Redesigning a minibinder against an MxaD family protein

The surface this binder covers is one face of a long helix, along with neighbouring loops and strands, on an MxaD family protein from Pseudomonadales. The minibinder has 70 residues and two helices. All structures and binding changes here are computed, and none is confirmed by measurement.

Target sequence: MEEVTVRQTFPHAAAKVWQITGDFGGLKNWLPGVVSCTVQGEGARDQGGNALRVVQLLDGSVARESLESFDATRMHYVYAIKEAKGFSPEQQFSASFQVSPLAPDGCEVIWIARFSVPGDLSQEKIDKARQRVVQMYQFFLGHLATVL

Starting binder: DDEEFFDFLDYLRVLFVLSYPEIMARVAKKIKKLEKSGDISKKEKKAKISVLKSYASAFKSFMKSVKEDQ

In silico complex, binder last:
Amino acid sequence: MEEVTVRQTFPHAAAKVWQITGDFGGLKNWLPGVVSCTVQGEGARDQGGNALRVVQLLDGSVARESLESFDATRMHYVYAIKEAKGFSPEQQFSASFQVSPLAPDGCEVIWIARFSVPGDLSQEKIDKARQRVVQMYQFFLGHLATVL
Amino acid sequence: DDEEFFDFLDYLRVLFVLSYPEIMARVAKKIKKLEKSGDISKKEKKAKISVLKSYASAFKSFMKSVKEDQ
């Protein structure tokens, strides 16, 4: 099981960043390449819920992601990929997203991905996979700055 | 097997390529708006513009790397 952490600071209040990023169905508002995002069901799985966001992307493909946990007081949630183009369930891709206040008027976003790799994958290819996730999250967080 | 694993990750790179013109236009518009703002301090303005410029620079480097892989 691989784990990748991406951190980025923003010169914006945590509450403002969370207002945008803490909306589970609001990916269109801050992620590039999202045509639409709708939520089926309600609530996080760890609280007996079944919320699933259905994300339509620029190329016409659809991603489906479940809400695993949600804590607005901590500005933290966990989601898991259930379907996406090229995605295999054996990859077990999940992520946590957190916004943390930084004095005096900023915040830090902490985005942690977890995923499985094939057992025979070389260390070089594992490192490449990790770099692709880091790059993806860095670009998503860069794009977030354009809507703040 | 290895190629199948990377299909998902490489697909996400394609989305960034398709989004490049829109992203660069949004960055430029946001920087211009911040530069004209009278509501925030020079220090705050510089900090916000710096994040946006770093993003634009990283994206330009990414696009160069995609072209070199072809």
């Amino acid at each position: 099981m691989e784990e990748v952490t991406v951190r980025q600071t923003f010169p914006h209040a945590a509450a403002k960043v969370w207002q945008i990023t803490g909306d589970f169905g609001g990916l269109k508002n801050w992620l590039p390449g999202v045509v639409s995002c709708t939520v089926q069901g309600e609530g996080a799985r760890d609280q007996g819920g079944n919320a699933l966001r259905v994300v339509q992307l620029l190329d016409g493909s659809v991603a489906r992601e479940s809400l695993e946990s949600f804590d607005a007081t901590r500005m933290h949630y966990v989601y898991a990929i259930k379907e996406a183009k090229g995605f295999s369930p054996e990859q077990q891709f999940s992520a946590s997203f957190q916004v943390s206040p930084l004095a005096p008027d900023g915040c830090e976003v902490i985005w942690i991905a977890r995923f499985s790799v094939p057992g025979d994958l070389s260390q070089e290819k594992i490192d490449k996979a990790r770099q692709r996730v880091v790059q993806m999250y860095q670009f998503f967080l860069g794009h977030l700055a354009t809507v703040l | 097997d290895d190629e199948e694993f990377f299909d998902f990750l490489d697909y996400l790179r394609v989305l960034f390529v398709l989004s490049y013109p829109e992203i660069m236009a949004r960055v430029a518009k946001k920087i211009k708006k911040l530069e004209k703002s009278g509501d925030i301090s020079k220090k705050e303005k510089k900090a916000k513009i710096s994040v946006l410029k770093s993003y634009a620079s990283a994206f330009k480097s990414f696009m160069k790397s995609v072209k070199e892989d072809q």

Each trial makes replacements in the parent sequence, the best binder so far.

If we swap in L9F and L15I, does the binder hold on any differently?

Result: Yes, it is predicted to hold on better. In the first helix, Phe9 keeps leucine's contacts with target Ala129 and Arg132 and adds Phe115 and Val133, plausibly filling a hydrophobic recess. Ile15 lies against target Asp59 instead of Leu57. Either could be responsible, and both enter the parent sequence.

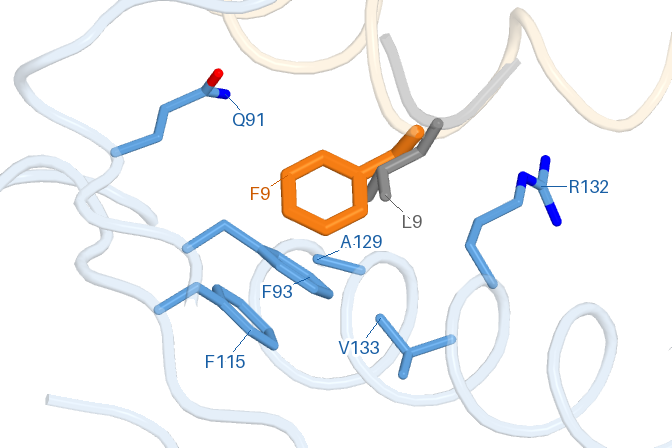
L9F near target Phe115, Ala129, Arg132 and Val133, with the old side chain gray, the new one orange and the target's residues blue. In every panel, a dashed line is a polar contact in that particular model; the description keeps to bonds found in a majority of the models.

If the parent sequence acquires D1S and Y55V, which way does binding move?

Result: Probably nowhere. Neither residue at position 1 steadily touches the target. In the second helix, Tyr55 covers target Phe139, Gly142, His143 and Thr146, while valine reaches only Gly142. New contacts from binder Ile23, Arg26 and Phe59 may compensate. The parent sequence stays.

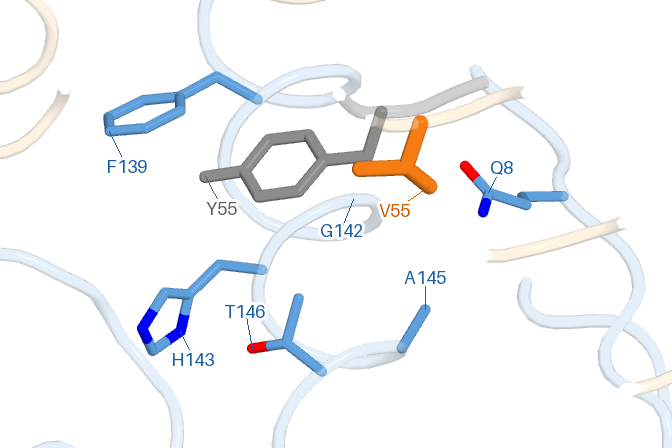
Y55V near target Phe139, Gly142, His143 and Thr146.

Are L18M and L52E expected to increase affinity?

Result: No, a large decrease is expected, and both are dropped. Met18 keeps target Leu58 and adds Asp59, but Glu52 loses leucine's hold on target Ala145 and Thr146. A charge probably suits those methyl groups poorly, though the pairing leaves the cause uncertain.

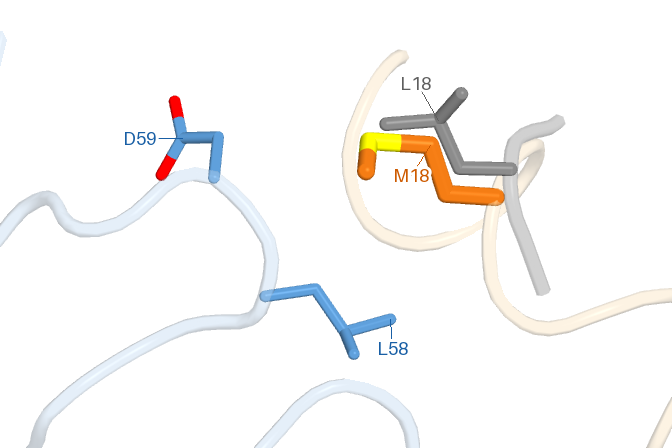
L18M beside target Leu58 and Asp59.

Does binding survive R13D and Y55M intact?

Result: Yes, it is predicted to stay about level. Asp13 turns a like-charge encounter with target Arg132 into a salt bridge, but binder Asp10 loses its own bridge to that arginine. Met55 keeps target Gly142 and shifts toward Gln8, Phe10, Leu141 and Ala145. These look like even trades, and neither is kept.

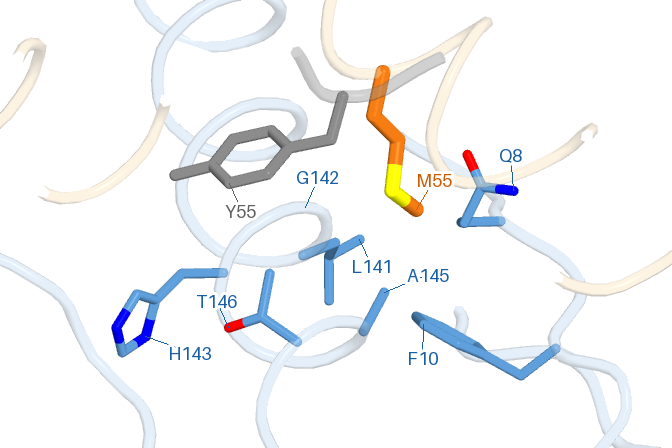
Y55M among target Gln8, Phe10, Leu141, Gly142 and Ala145.

How would you characterise the outcome of K30R?

Result: Essentially unchanged binding is predicted. Like lysine, Arg30 rests on target Thr146 and hydrogen bonds to the Leu148 backbone, although it also approaches the positive target Lys16. Either long, basic side chain seems to serve, and lysine stays.

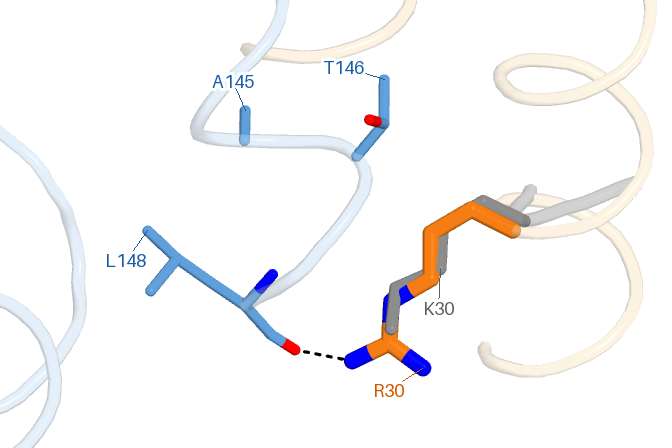
K30R beside target Thr146 and Leu148.

Are A47I and L52Q worth making?

Result: Probably not, as binding is predicted to fall. Ile47 loses alanine's contact with target Pro11, and Gln52 only grazes target Ala145 and Thr146. A second polar substitute for Leu52 has fared poorly, suggesting a hydrophobic preference, though Ile47 may share the blame. Both are discarded.

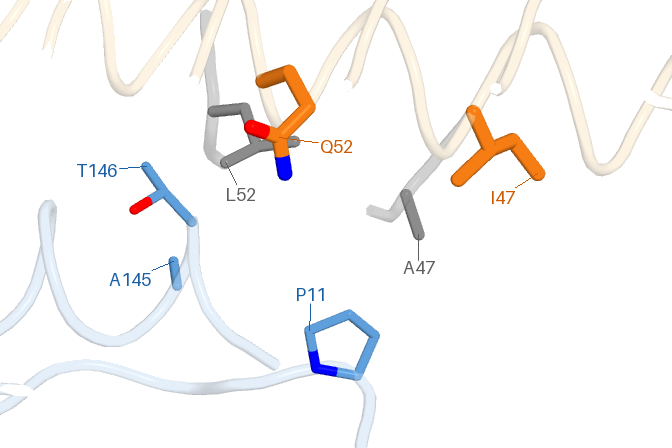
L52Q and A47I near target Pro11, Ala145 and Thr146.

Does swapping in F62Y change the binder's grip?

Result: Yes, it is predicted to loosen, so Phe62 stays. Both rings lie against target Gln135 and Phe139, which leaves the decline without a direct explanation. The added hydroxyl may unsettle its neighbours, since binder Arg13 loses its hydrogen bond to target Gln135 and binder Tyr55 leaves target Thr146.

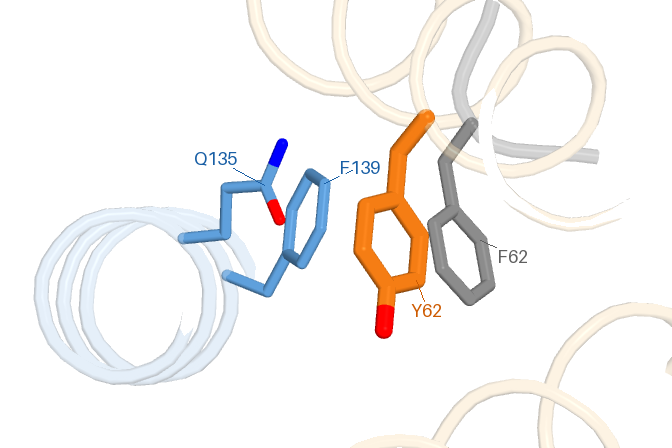
F62Y against target Gln135 and Phe139.

With R13H and Y55E, which direction would binding take?

Result: Sharply downward, most likely. His13 preserves arginine's contact with target Arg132 and hydrogen bond to Gln135. Glu55 gives up tyrosine's whole patch and touches only target Ala145. Since valine and methionine were tolerated here, charge is a likelier culprit than the missing ring. Neither replacement is kept.

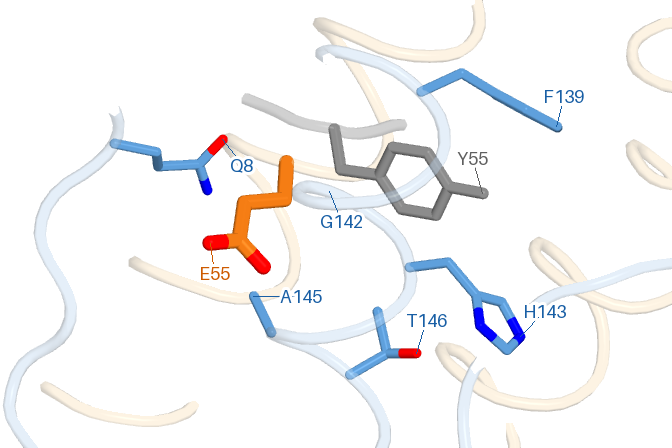
Y55E near target Phe139, Gly142, Ala145 and Thr146.

Should we expect higher affinity from D2E?

Result: No, little change is expected. Asp2, at the start of the first helix, touches target Leu121 and forms a salt bridge with Lys125. The longer glutamate merely rests against Lys125, so that bridge appears dispensable. The parent sequence keeps Asp2.

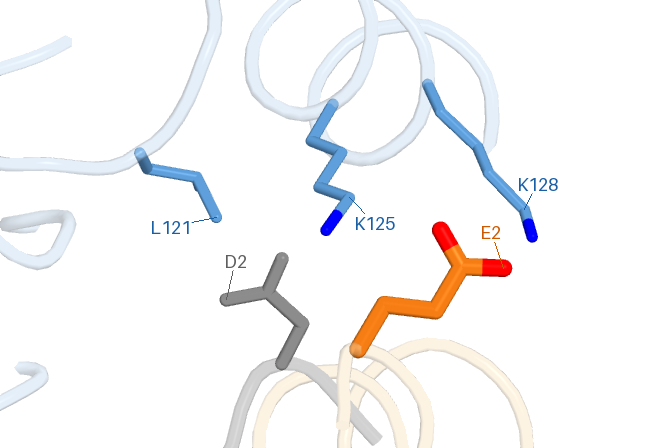
D2E near target Leu121 and Lys125.

Does binding come through S19Y and K48E intact?

Result: Yes, and it is predicted to improve. Ser19 barely reaches target Pro32, Gly33 and Leu58. Tyrosine settles against them, adds Phe139 and hydrogen bonds to His143, apparently filling a gap between the target's loops and helix. Glu48 keeps target His12 and adds Pro11, so it may contribute too. Both join the parent sequence.

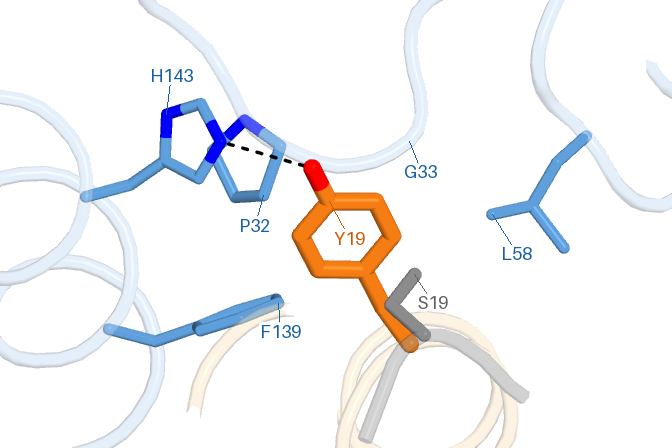
S19Y among target Pro32, Gly33, Leu58, Phe139 and His143.

What is the binding outcome of D10G and V51K?

Result: Severely impaired binding is predicted, and both are rejected. The variant has no reliable placement on the target, so its contacts cannot be read. Glycine removes the acid that pairs with target Arg132 and may weaken the first helix. Lysine puts a long, charged chain where valine skims target Gln8, Thr9, Pro11 and Ala145.

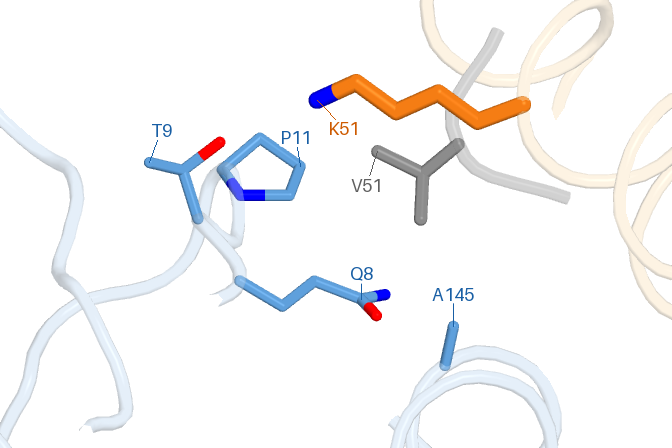
V51K near target Gln8, Thr9, Pro11 and Ala145.

Is it worth trying F6N with I15N?

Result: Probably not, since a steep fall in binding is predicted. Phe6 lies across target Lys125, Lys128 and Ala129, whereas Asn6 just brushes Lys125. Asn15 loses target Asp59 and hardly touches Leu57. Small polar side chains probably cannot replace this hydrophobic packing, and neither is retained.

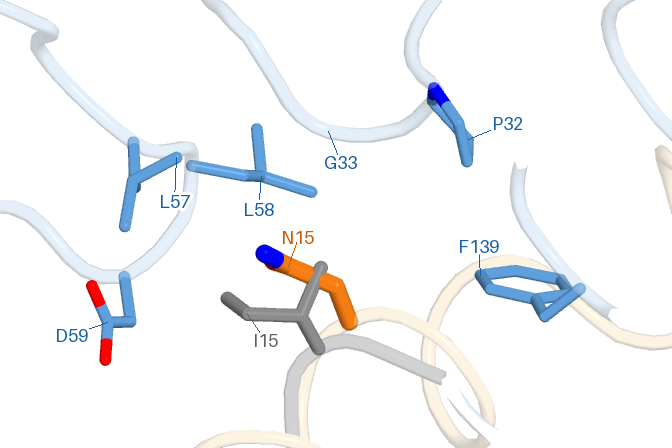
I15N near target Leu57, Leu58 and Asp59.

If we swap in E44Q, does the binder hold the target any differently?

Result: Yes, a firmer hold is predicted. Glu44, in the second helix, has no lasting target contact. Glutamine's amide can donate a hydrogen bond, which glutamate normally cannot, and it makes one to the backbone of target Pro11. That likely explains the gain, and E44Q enters the parent sequence.

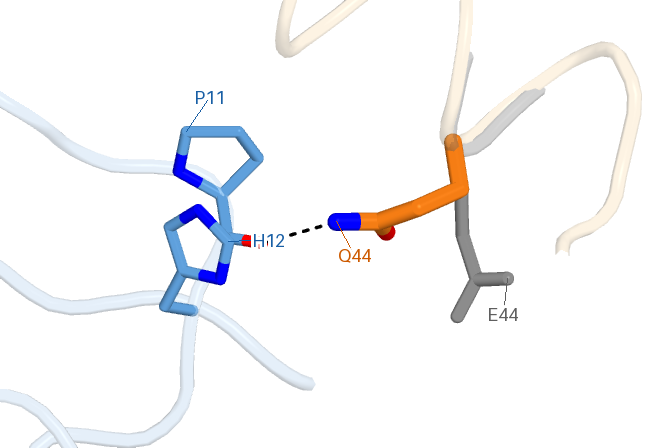
E44Q beside target Pro11 and His12.

Where would F6I and F9W move binding?

Result: Far downward, most likely. Ile6 leaves target Lys125, Lys128 and Ala129 for Phe87, Phe93 and Phe115. Trp9 keeps only target Arg132, and binder Phe8 loses target Ile81 and Ala84. The helix seems to have shifted, perhaps because tryptophan is too bulky or the Phe6 ring is missed. Both are dropped.

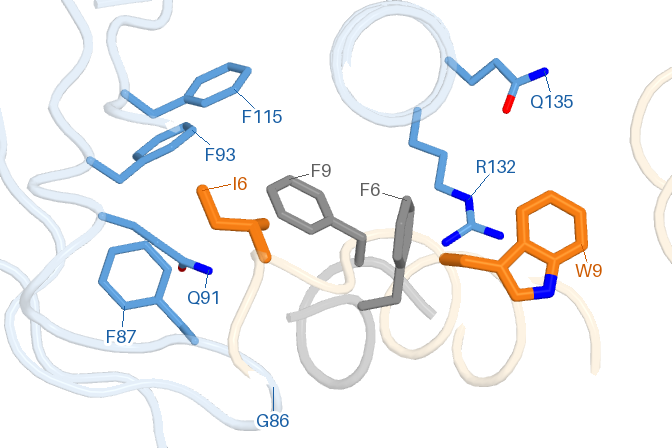
F6I and F9W near target Phe87, Phe93, Phe115 and Arg132, with the old binder laid onto the new pose.

Are F16L and D69R expected to raise affinity?

Result: No, a large drop is expected. Leu16 keeps target Phe139 and adds Gln135 and Met136, so its contacts do not explain the loss. Asp69 sits loosely by target Arg132, while Arg69 has no steady partner and may be repelled. The parent sequence is unchanged.

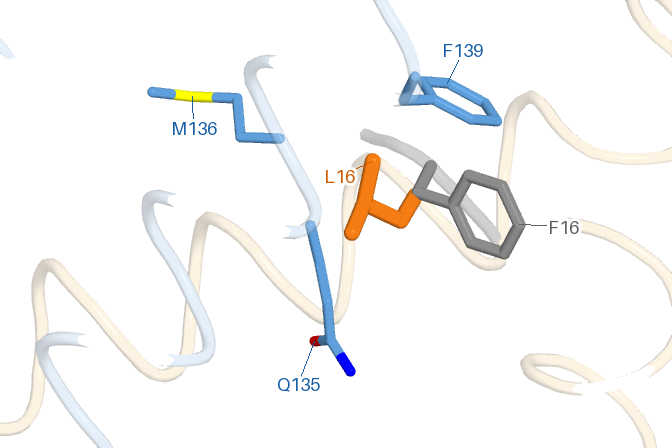
F16L beside target Gln135, Met136 and Phe139.

Does binding survive F8E and Y55N intact?

Result: No, it is predicted to weaken. Phe8 nestles among target Ile81, Ala84, Gly86, Phe87 and Phe93, while Glu8 keeps only Gly86 and hydrogen bonds to Gln91. Asn55 retains the hydrogen bond Tyr55 now makes to target Gln8, and the Gly142 contact, but loses Gln138 and Leu141. Lost hydrophobic packing at either site could be the cause, and neither replacement stays.

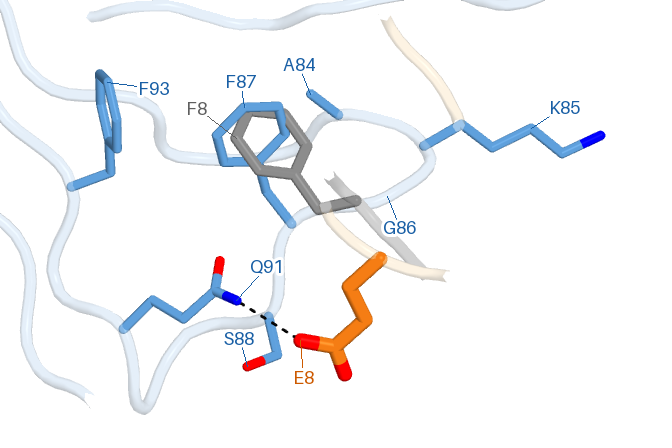
F8E near target Gly86, Phe87, Gln91 and Phe93.

The best design carries L9F, L15I, S19Y, E44Q and K48E. It is predicted to bind far better than the starting binder, with a confidently modelled interface.

Final binder: DDEEFFDFFDYLRVIFVLYYPEIMARVAKKIKKLEKSGDISKKQKKAEISVLKSYASAFKSFMKSVKEDQ

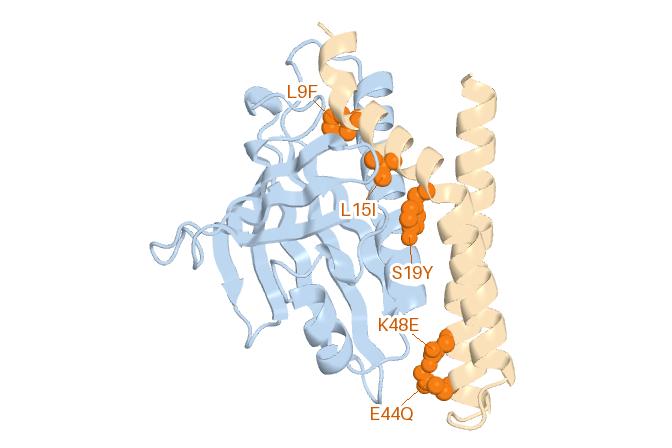
The final complex, with the target pale blue, the binder pale orange and the changed side chains as orange spheres.

The predictions favor an aromatic face on the binder's first helix: Phe6 across target Lys125 and Lys128, Phe8 by target Phe87 and Phe93, Phe9 by target Phe115 and Val133, and Tyr19 reaching target His143. Binder Phe5 and Tyr11 also make extensive contacts but are untested. On the second helix, they favor an amide at 44 for the target Pro11 backbone, leucine at 52, a nonpolar or aromatic residue at 55 and phenylalanine at 62. Binder positions 1, 2 and 30 appear tolerant of the replacements tried.

They disfavor small polar or acidic residues at binder positions 6, 8, 15, 52 and 55, tryptophan at 9, leucine at 16, glycine at 10, lysine at 51, and arginine at 69 near target Arg132. Each of those warnings comes from a paired trial, so individual blame remains an inference.